The site on this Roseburia [ribosomal protein bS18]-alanine N-acetyltransferase posed a mixed chemical problem. Aromatic side chains offered surfaces to cover, but they lay among exposed backbone groups and clustered glutamates, which are costly to strip of water without supplying polar partners.

Target sequence: MIQIREMQVRDTDAVAEIERQIFSQPWSRQGFLDAVNLGNTVFLVAEENNRIIGYIGMYLAMDEGEITNVAVAPVERCHGVGGMLLTELLKIAENKGVARIVLEVRASNDSAIRLYERNGFVQCGMRKGFYEFPKEDAYVMVHGH

Starting minibinder, 69 residues: PHRILTPEQALEEFERLFAEYAAENPDKSPEELAELYAEAREALDEAVEKYPEHLGYMVREIVKVILAQ

Modelled complex:
Amino acid sequence: MIQIREMQVRDTDAVAEIERQIFSQPWSRQGFLDAVNLGNTVFLVAEENNRIIGYIGMYLAMDEGEITNVAVAPVERCHGVGGMLLTELLKIAENKGVARIVLEVRASNDSAIRLYERNGFVQCGMRKGFYEFPKEDAYVMVHGH
Amino acid sequence: PHRILTPEQALEEFERLFAEYAAENPDKSPEELAELYAEAREALDEAVEKYPEHLGYMVREIVKVILAQ
């Protein structure tokens, strides 16, 4: 059974490994440790059989949130884990009074874009050449007003 | 997903956001703006030391929190 819970210090090695498998410019373990300890963040992990299989993170600033990433280990990608993480994050954001959540996503990442759209995000802009390795535009998406 | 800024890129973004703040607050004196800049810049220097992988967020946090006075 997949459980969604707060990310803890003990999870940082596993989430950094997932990030290295997926992204061209991953955070280090220290980057995740710092994120957990910043105090104005929401970081969640998906756990199955005592293994971390995915994570989601969000910075908070006043009544706004910024999703840092949604990542699922490749072996688990077809089980809806990204949606479970996002749903729980949105529930927590609402409880904290977050009025608006923004994110950037690679313009080519159709699966992530569809996930966000199914969960109430709307494309509202584009940042040309925002990503590197490879260089690529980002769509900007927003939830709320 | 996130993007990791270098300290130079973070400073560039900070300068842009501070210029926007100054333009949006014409009733602030040059002395008030200088004091706000110094406070915000000190916070940015601390962020570069403490949170080098989170500088994009830290720049935006500084602007929203310190300069929203």

All structures and binding outcomes here were computed predictions, and none was tested by experiment. The binder met the target through its N-terminal loop, its third helix and the loop preceding that helix. Each variant was made from the baseline, the best design up to that point, and compared with it. Substituted residues always belong to the binder.

## Variant 1: positions 3, 4, 53 and 60

Serine replaced Arg3, alanine Ile4, tryptophan Glu53 and alanine Arg60. The originals touched target Phe130, Trp27, Ser28 and Glu66, respectively. Predicted affinity decreased sharply, and no reliable binding mode emerged. Lost hydrogen bonds may have contributed, but no single substitution could be blamed.

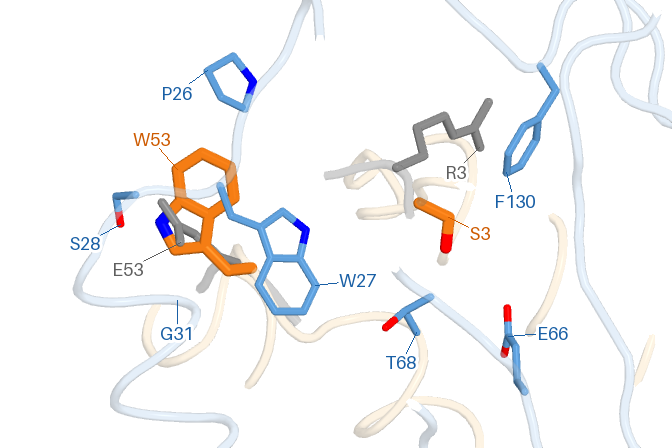
Tryptophan in place of Glu53 and serine in place of Arg3 near target Trp27, Ser28 and Phe130, with old side chains gray, new ones orange and target residues blue. Only one of the repeated predictions is pictured each time, with dashes for its possible hydrogen bonds; some don't hold up in repeat predictions, and the text doesn't count them.

## Variant 2: position 56

This variant had leucine in place of Gly56, a third-helix residue with no steady target contact. It was predicted to strengthen binding and became the baseline. Leucine rested against target Phe130, probably burying aromatic surface that glycine could not reach. Binder Arg3 and Glu13 also gained salt bridges to target Glu132 and Arg127.

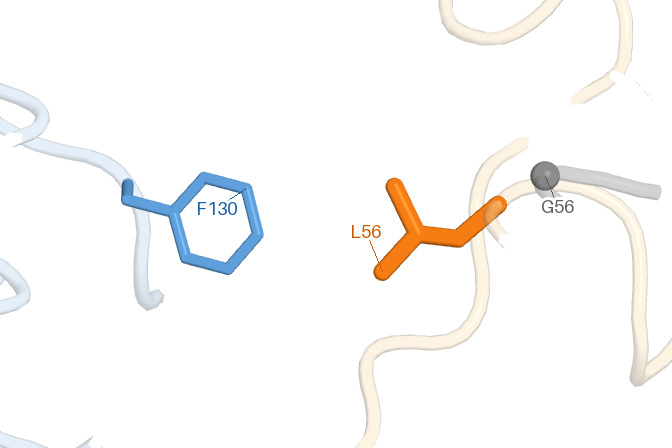
Leucine in place of Gly56 beside target Phe130.

## Variant 3: positions 51, 54 and 57

Alanine replaced Tyr51, which lay against target Asp34 and Leu38. Tyrosine replaced His54 and valine Tyr57, both neighbors of target Tyr59. The combination was expected to reduce affinity greatly. The binder could not be placed with confidence, perhaps because several adjacent contacts changed shape together.

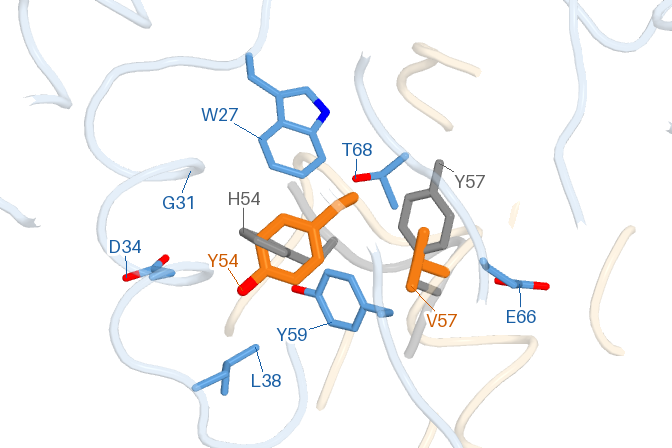
Tyrosine in place of His54 and valine in place of Tyr57 near target Trp27 and Tyr59.

## Variant 4: positions 56, 58 and 64

Glutamates replaced Leu56, which covered target Phe130, and Lys64, which paired with target Glu64 and Glu66. Valine replaced Met58, next to target Leu38. Predicted affinity fell steeply, leaving no dependable pose. Repulsion between the added acids and the target's glutamates was a plausible cause.

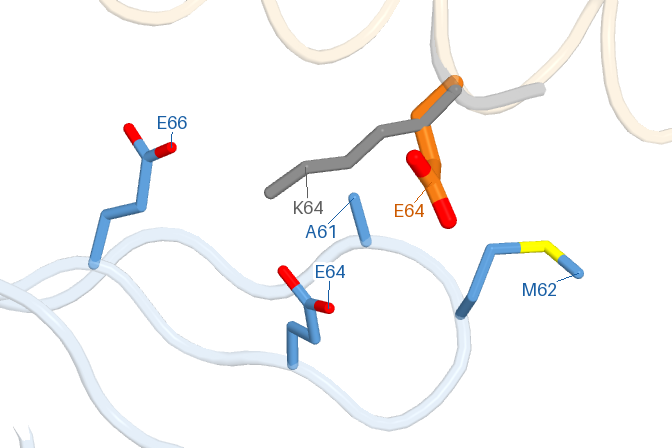
Glutamate in place of Lys64, overlaid on the baseline pose, near target Glu64 and Glu66.

## Variant 5: positions 16, 57 and 61

Glutamine replaced Arg16, near target Arg127; threonine replaced Tyr57, which spanned target Tyr59, Glu66 and Thr68; and leucine replaced Glu61, hydrogen-bonded to target Asn40. These were predicted to weaken binding. Threonine reached only target Tyr59 and leucine lost the hydrogen bond, either of which could have mattered.

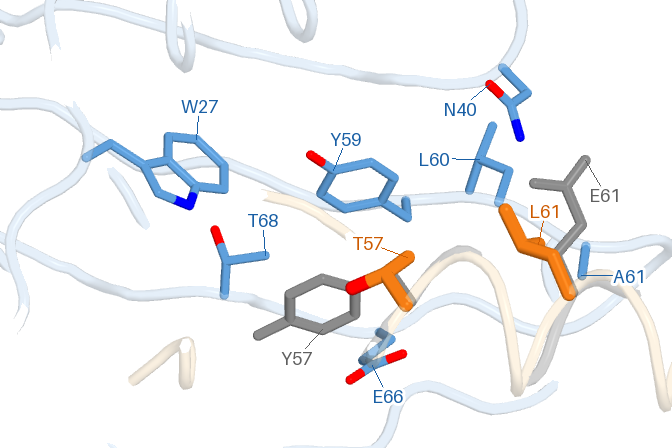
Threonine in place of Tyr57 and leucine in place of Glu61 near target Asn40, Tyr59 and Ala61.

## Variant 6: positions 2, 54 and 60

Alanine replaced His2, which hydrogen-bonded to target Glu19, and tyrosine replaced His54, bonded to target Gly31 and Tyr59. Lysine replaced Arg60, a partner of target Glu66 and Glu104. A large decrease in predicted affinity followed, with no trustworthy complex. As in variant 3, tyrosine may have been too bulky at position 54.

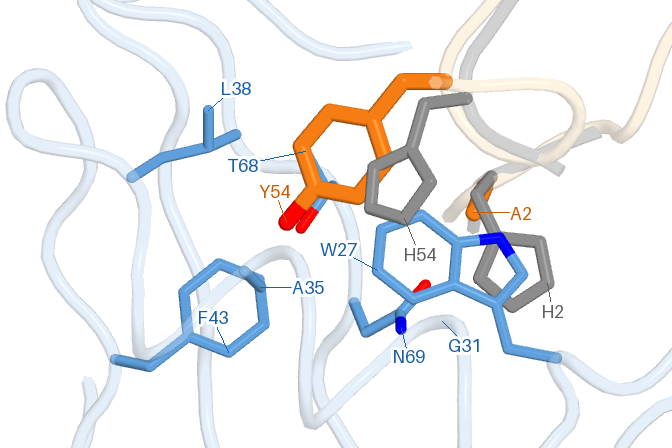
Tyrosine in place of His54 and alanine in place of His2 near target Trp27, Gly31 and Thr68.

## Variant 7: positions 13, 60 and 68

Tyrosine replaced Glu13 and valine Arg60, residues salt-bridged to target Arg127 and the glutamate cluster, respectively. Lysine replaced Ala68, which grazed target Met62. The set was predicted to weaken binding severely. Tyrosine still touched target Arg127, but valine hardly reached target Glu66, suggesting that the new packing did not repay the lost charge pairs.

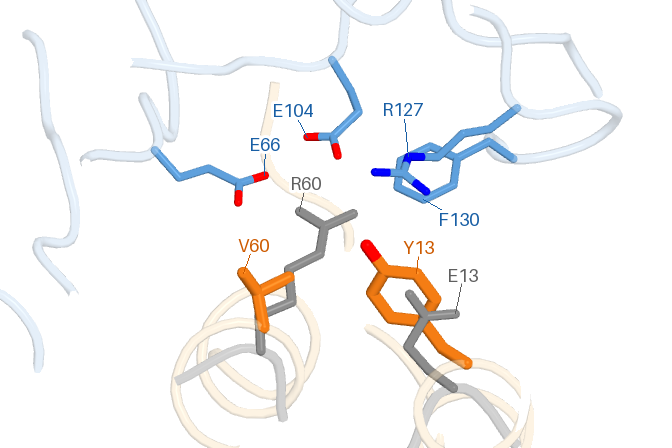
Valine in place of Arg60 and tyrosine in place of Glu13 near target Glu66, Glu104 and Arg127.

## Variant 8: positions 1, 51, 53 and 57

Lysine replaced Pro1, nestled against target Phe23 and Tyr131. Histidine replaced Tyr51, tryptophan Glu53 and isoleucine Tyr57, whose partners included target Leu38, Ser28 and Tyr59, respectively. Predicted affinity dropped far below the baseline's. The pose was too uncertain for contacts to explain why.

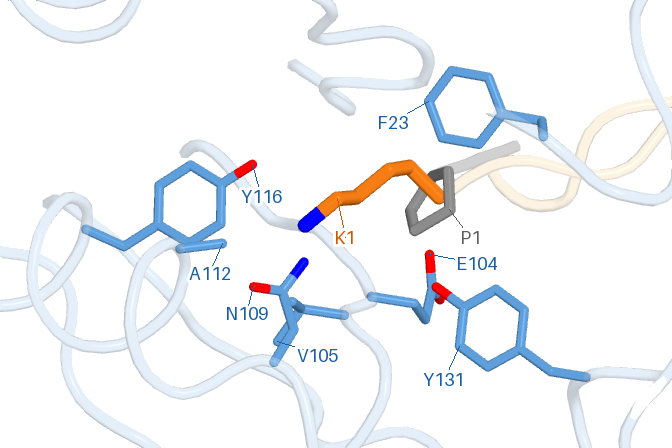
Lysine in place of Pro1 near target Phe23, Glu104 and Tyr131.

## Variant 9: positions 9, 53 and 61

Valine replaced Glu53, which hydrogen-bonded to target Ser28 and Gly31. Leucine replaced Gln9, just within reach of target Glu132, and serine replaced Glu61, bonded to target Asn40. This was expected to reduce affinity. Valine kept the backbone bond to target Trp27, but the other hydrogen bonds at positions 53 and 61 vanished, a likely source of the loss.

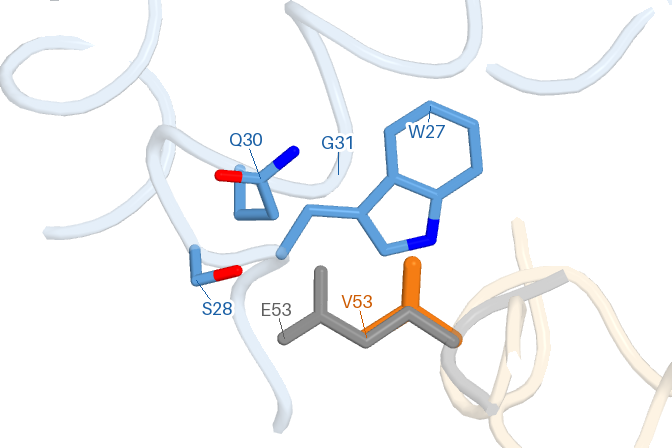
Valine in place of Glu53 near target Trp27, Ser28 and Gly31.

## Variant 10: position 60

The sole substitution was glutamate in place of Arg60, which bridged target Glu66 and Glu104. Predicted affinity decreased. The new carboxylate sat near both acids, and binder Lys64 lost its bridge to target Glu66. Attraction had apparently become repulsion.

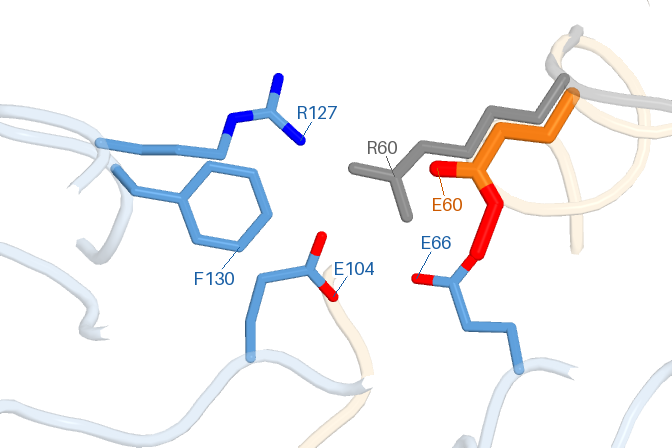
Glutamate in place of Arg60 near target Glu66, Glu104 and Arg127.

## Variant 11: positions 13, 56, 57 and 60

Aspartate replaced Glu13, paired with target Arg127, and histidine replaced Leu56, against target Phe130. Leucines replaced Tyr57 and Arg60, both touching target Glu66. Together they were predicted to weaken binding greatly. No convincing pose remained, possibly because packing and charge pairing were disturbed at once.

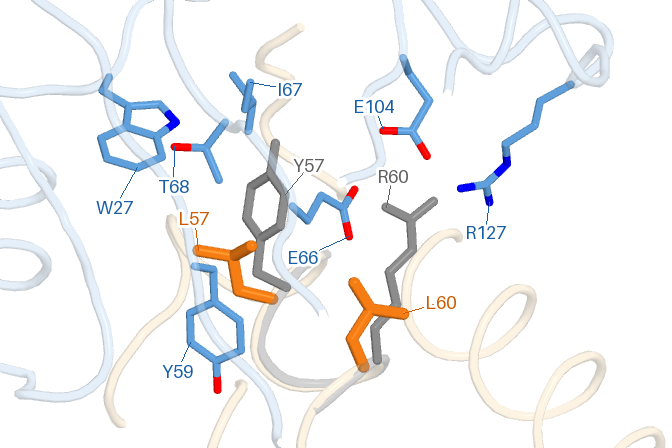
Leucines in place of Tyr57 and Arg60 near target Tyr59, Glu66 and Glu104.

## Variant 12: positions 53, 57, 58 and 60

Glutamine replaced Glu53, phenylalanine Tyr57, leucine Met58 and serine Arg60. Their partners had included target Ser28, Tyr59, Leu38 and Glu66, respectively. Predicted affinity decreased markedly. Glutamine still bonded to target Ser28, but phenylalanine touched only target Tyr59, leucine had no steady partner and serine merely brushed target Glu66. The third helix's grip had probably loosened.

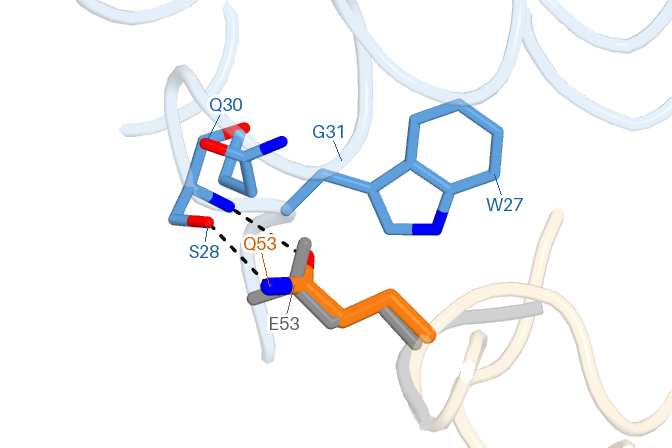
Glutamine in place of Glu53 near target Trp27, Ser28 and Gly31.

## Variant 13: positions 4, 9 and 54

Serine replaced Ile4 and isoleucine His54, both of which lay against target Trp27. Arginine replaced Gln9, close to target Glu132. The variant was expected to reduce affinity drastically, and its placement was unresolved. Poorer coverage of the tryptophan and loss of the histidine's hydrogen bonds were possible reasons.

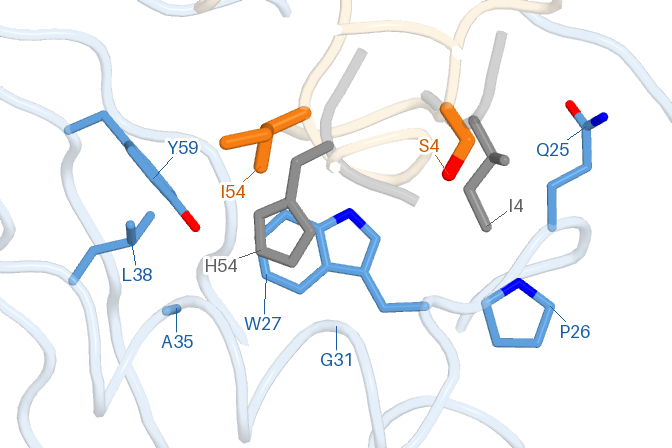
Isoleucine in place of His54 and serine in place of Ile4 near target Trp27, Gly31 and Tyr59.

## Variant 14: positions 4, 16, 53 and 60

Methionine replaced Ile4 and isoleucine Glu53, both touching target Trp27. Glycine replaced Arg16, near target Arg127, and histidine replaced Arg60 at the glutamate cluster. Predicted affinity fell heavily, without a credible pose. Weakened polar contacts or a helix loosened by glycine could have contributed.

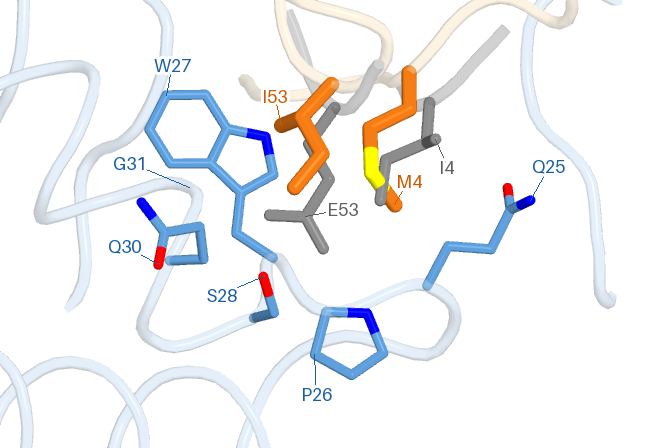
Isoleucine in place of Glu53 and methionine in place of Ile4 near target Trp27 and Ser28.

## Variant 15: positions 1, 3 and 60

Serine replaced Pro1, against target Phe23 and Tyr131; valine replaced Arg3, engaged with target Phe130 and Glu132; and lysine replaced Arg60, paired with target Glu66 and Glu104. Predicted affinity was essentially unchanged, and the baseline stayed. Serine hydrogen-bonded to target Glu104 and Tyr131, valine covered target Phe130 and Tyr131, and lysine retained both salt bridges. Gains seemed to offset losses.

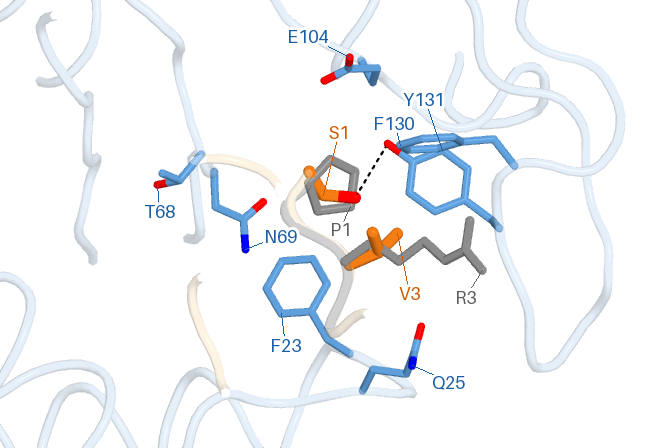
Serine in place of Pro1 and valine in place of Arg3 near target Glu104, Phe130 and Tyr131.

## Variant 16: positions 54, 58 and 61

Glutamine replaced His54, bonded to target Gly31 and Tyr59; leucine replaced Met58, against target Leu38; and arginine replaced Glu61, bonded to target Asn40. The combination was expected to enhance affinity, and all three entered the baseline. Glutamine and leucine preserved those contacts, while arginine hydrogen-bonded to the backbone of target Gly39, Asn40 and Leu60. Its long reach and multiple donors plausibly suited these carbonyls, although its contribution was not isolated.

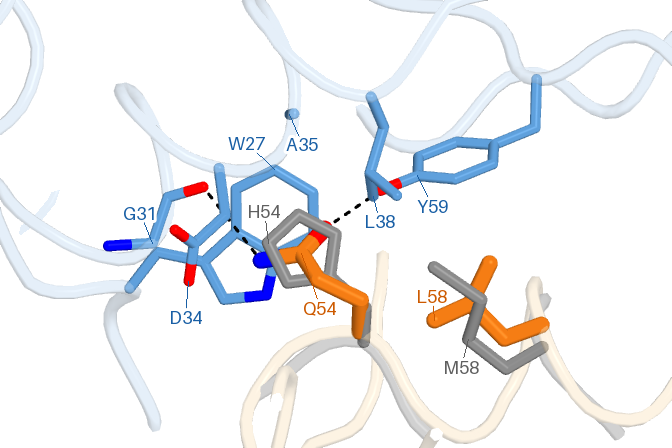
Glutamine in place of His54 and leucine in place of Met58 near target Gly31, Leu38 and Tyr59.

## Variant 17: positions 3, 13, 54 and 58

Tryptophan replaced Arg3 and tyrosine Glu13, partners of target Glu132 and Arg127. Valine replaced Gln54, bonded to target Gly31 and Tyr59, and isoleucine replaced Leu58, against target Leu38. These were predicted to weaken binding substantially. Both salt bridges and the glutamine's hydrogen bonds disappeared, and isoleucine made no steady contact. Tryptophan's packing against target Phe130 apparently could not compensate.

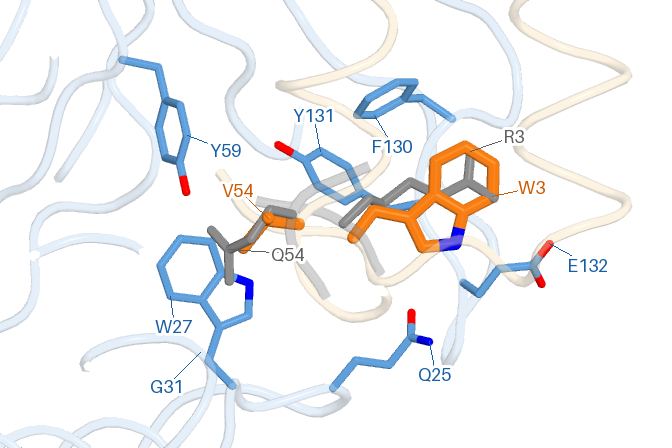
Valine in place of Gln54 and tryptophan in place of Arg3 near target Trp27, Tyr59 and Phe130.

## Variant 18: positions 21, 38, 60 and 65

Asparagine replaced Arg60, which bridged target Glu66 and Glu104 but also lay near target Arg127. Threonine replaced Val65, which skimmed target Met62. Asparagine replaced Tyr21 and glutamate Ala38, neither in steady target contact. Predicted affinity increased, and all four were carried forward. Binder Asn60 hydrogen-bonded to target Glu64 and Glu66, perhaps satisfying the acids without repelling the nearby arginine. The other three gained no contacts, but indirect effects could not be excluded.

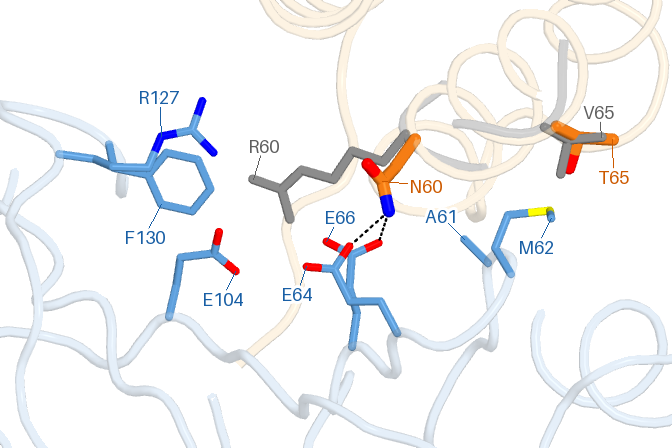
Asparagine in place of Arg60 and threonine in place of Val65 near target Met62, Glu64 and Glu66.

## Variant 19: position 65

This variant had glutamine in place of Thr65, which lightly touched target Met62. Predicted affinity held about level, so threonine stayed. Glutamine lay more fully against the methionine, suggesting that extra contact at this edge counted for little.

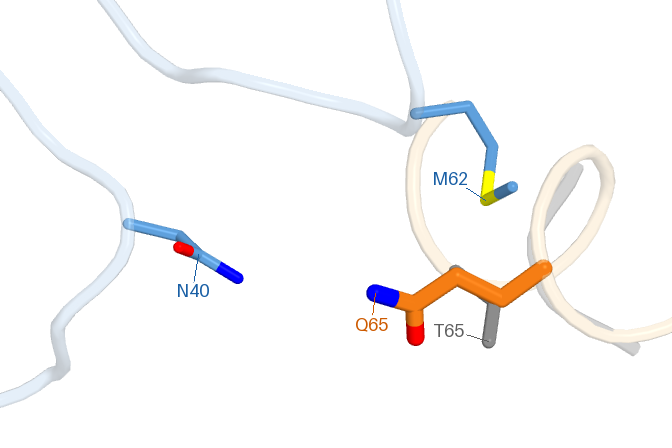
Glutamine in place of Thr65 near target Asn40 and Met62.

## What the predictions favored

Variant 18 was the best design overall, with predicted affinity far above that of the start. It combined Asn21, Glu38, Gln54, Leu56, Leu58, Asn60, Arg61 and Thr65.

Final sequence: PHRILTPEQALEEFERLFAENAAENPDKSPEELAELYEEAREALDEAVEKYPEQLLYLVNRIVKTILAQ

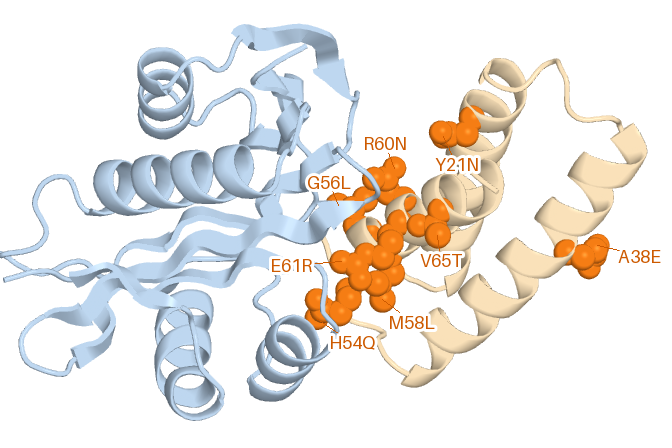
The whole final complex, with the target pale blue, the binder pale orange and side chains differing from the start shown as orange spheres.

The predictions favored covering the target's hydrophobic side chains: binder Leu56 on target Phe130, the only improvement isolated by a single substitution, binder Tyr57 on target Tyr59, and binder Tyr51 and Leu58 on target Leu38. At the binder's N-terminus, His2 and Ile4 lay against target Trp27, while positions 1 and 3 tolerated serine and valine in one combination.

Polar positions fared best with side chains that reached their partners: glutamate at 53 for target Ser28 and Gly31, glutamine or histidine at 54 for target Gly31 and Tyr59, and arginine at 61 for exposed backbone. Binder Glu13 paired with target Arg127. Facing the glutamate cluster, the predictions favored lysine at 64 and asparagine, arginine or lysine at 60, where positive charge appeared optional.

They disfavored glutamate at 60. Less certainly, because the substitutions came in groups, they also disfavored acids at 56 and 64, hydrophobic side chains at 53, 54 and 60, and giving up the tyrosine at 57.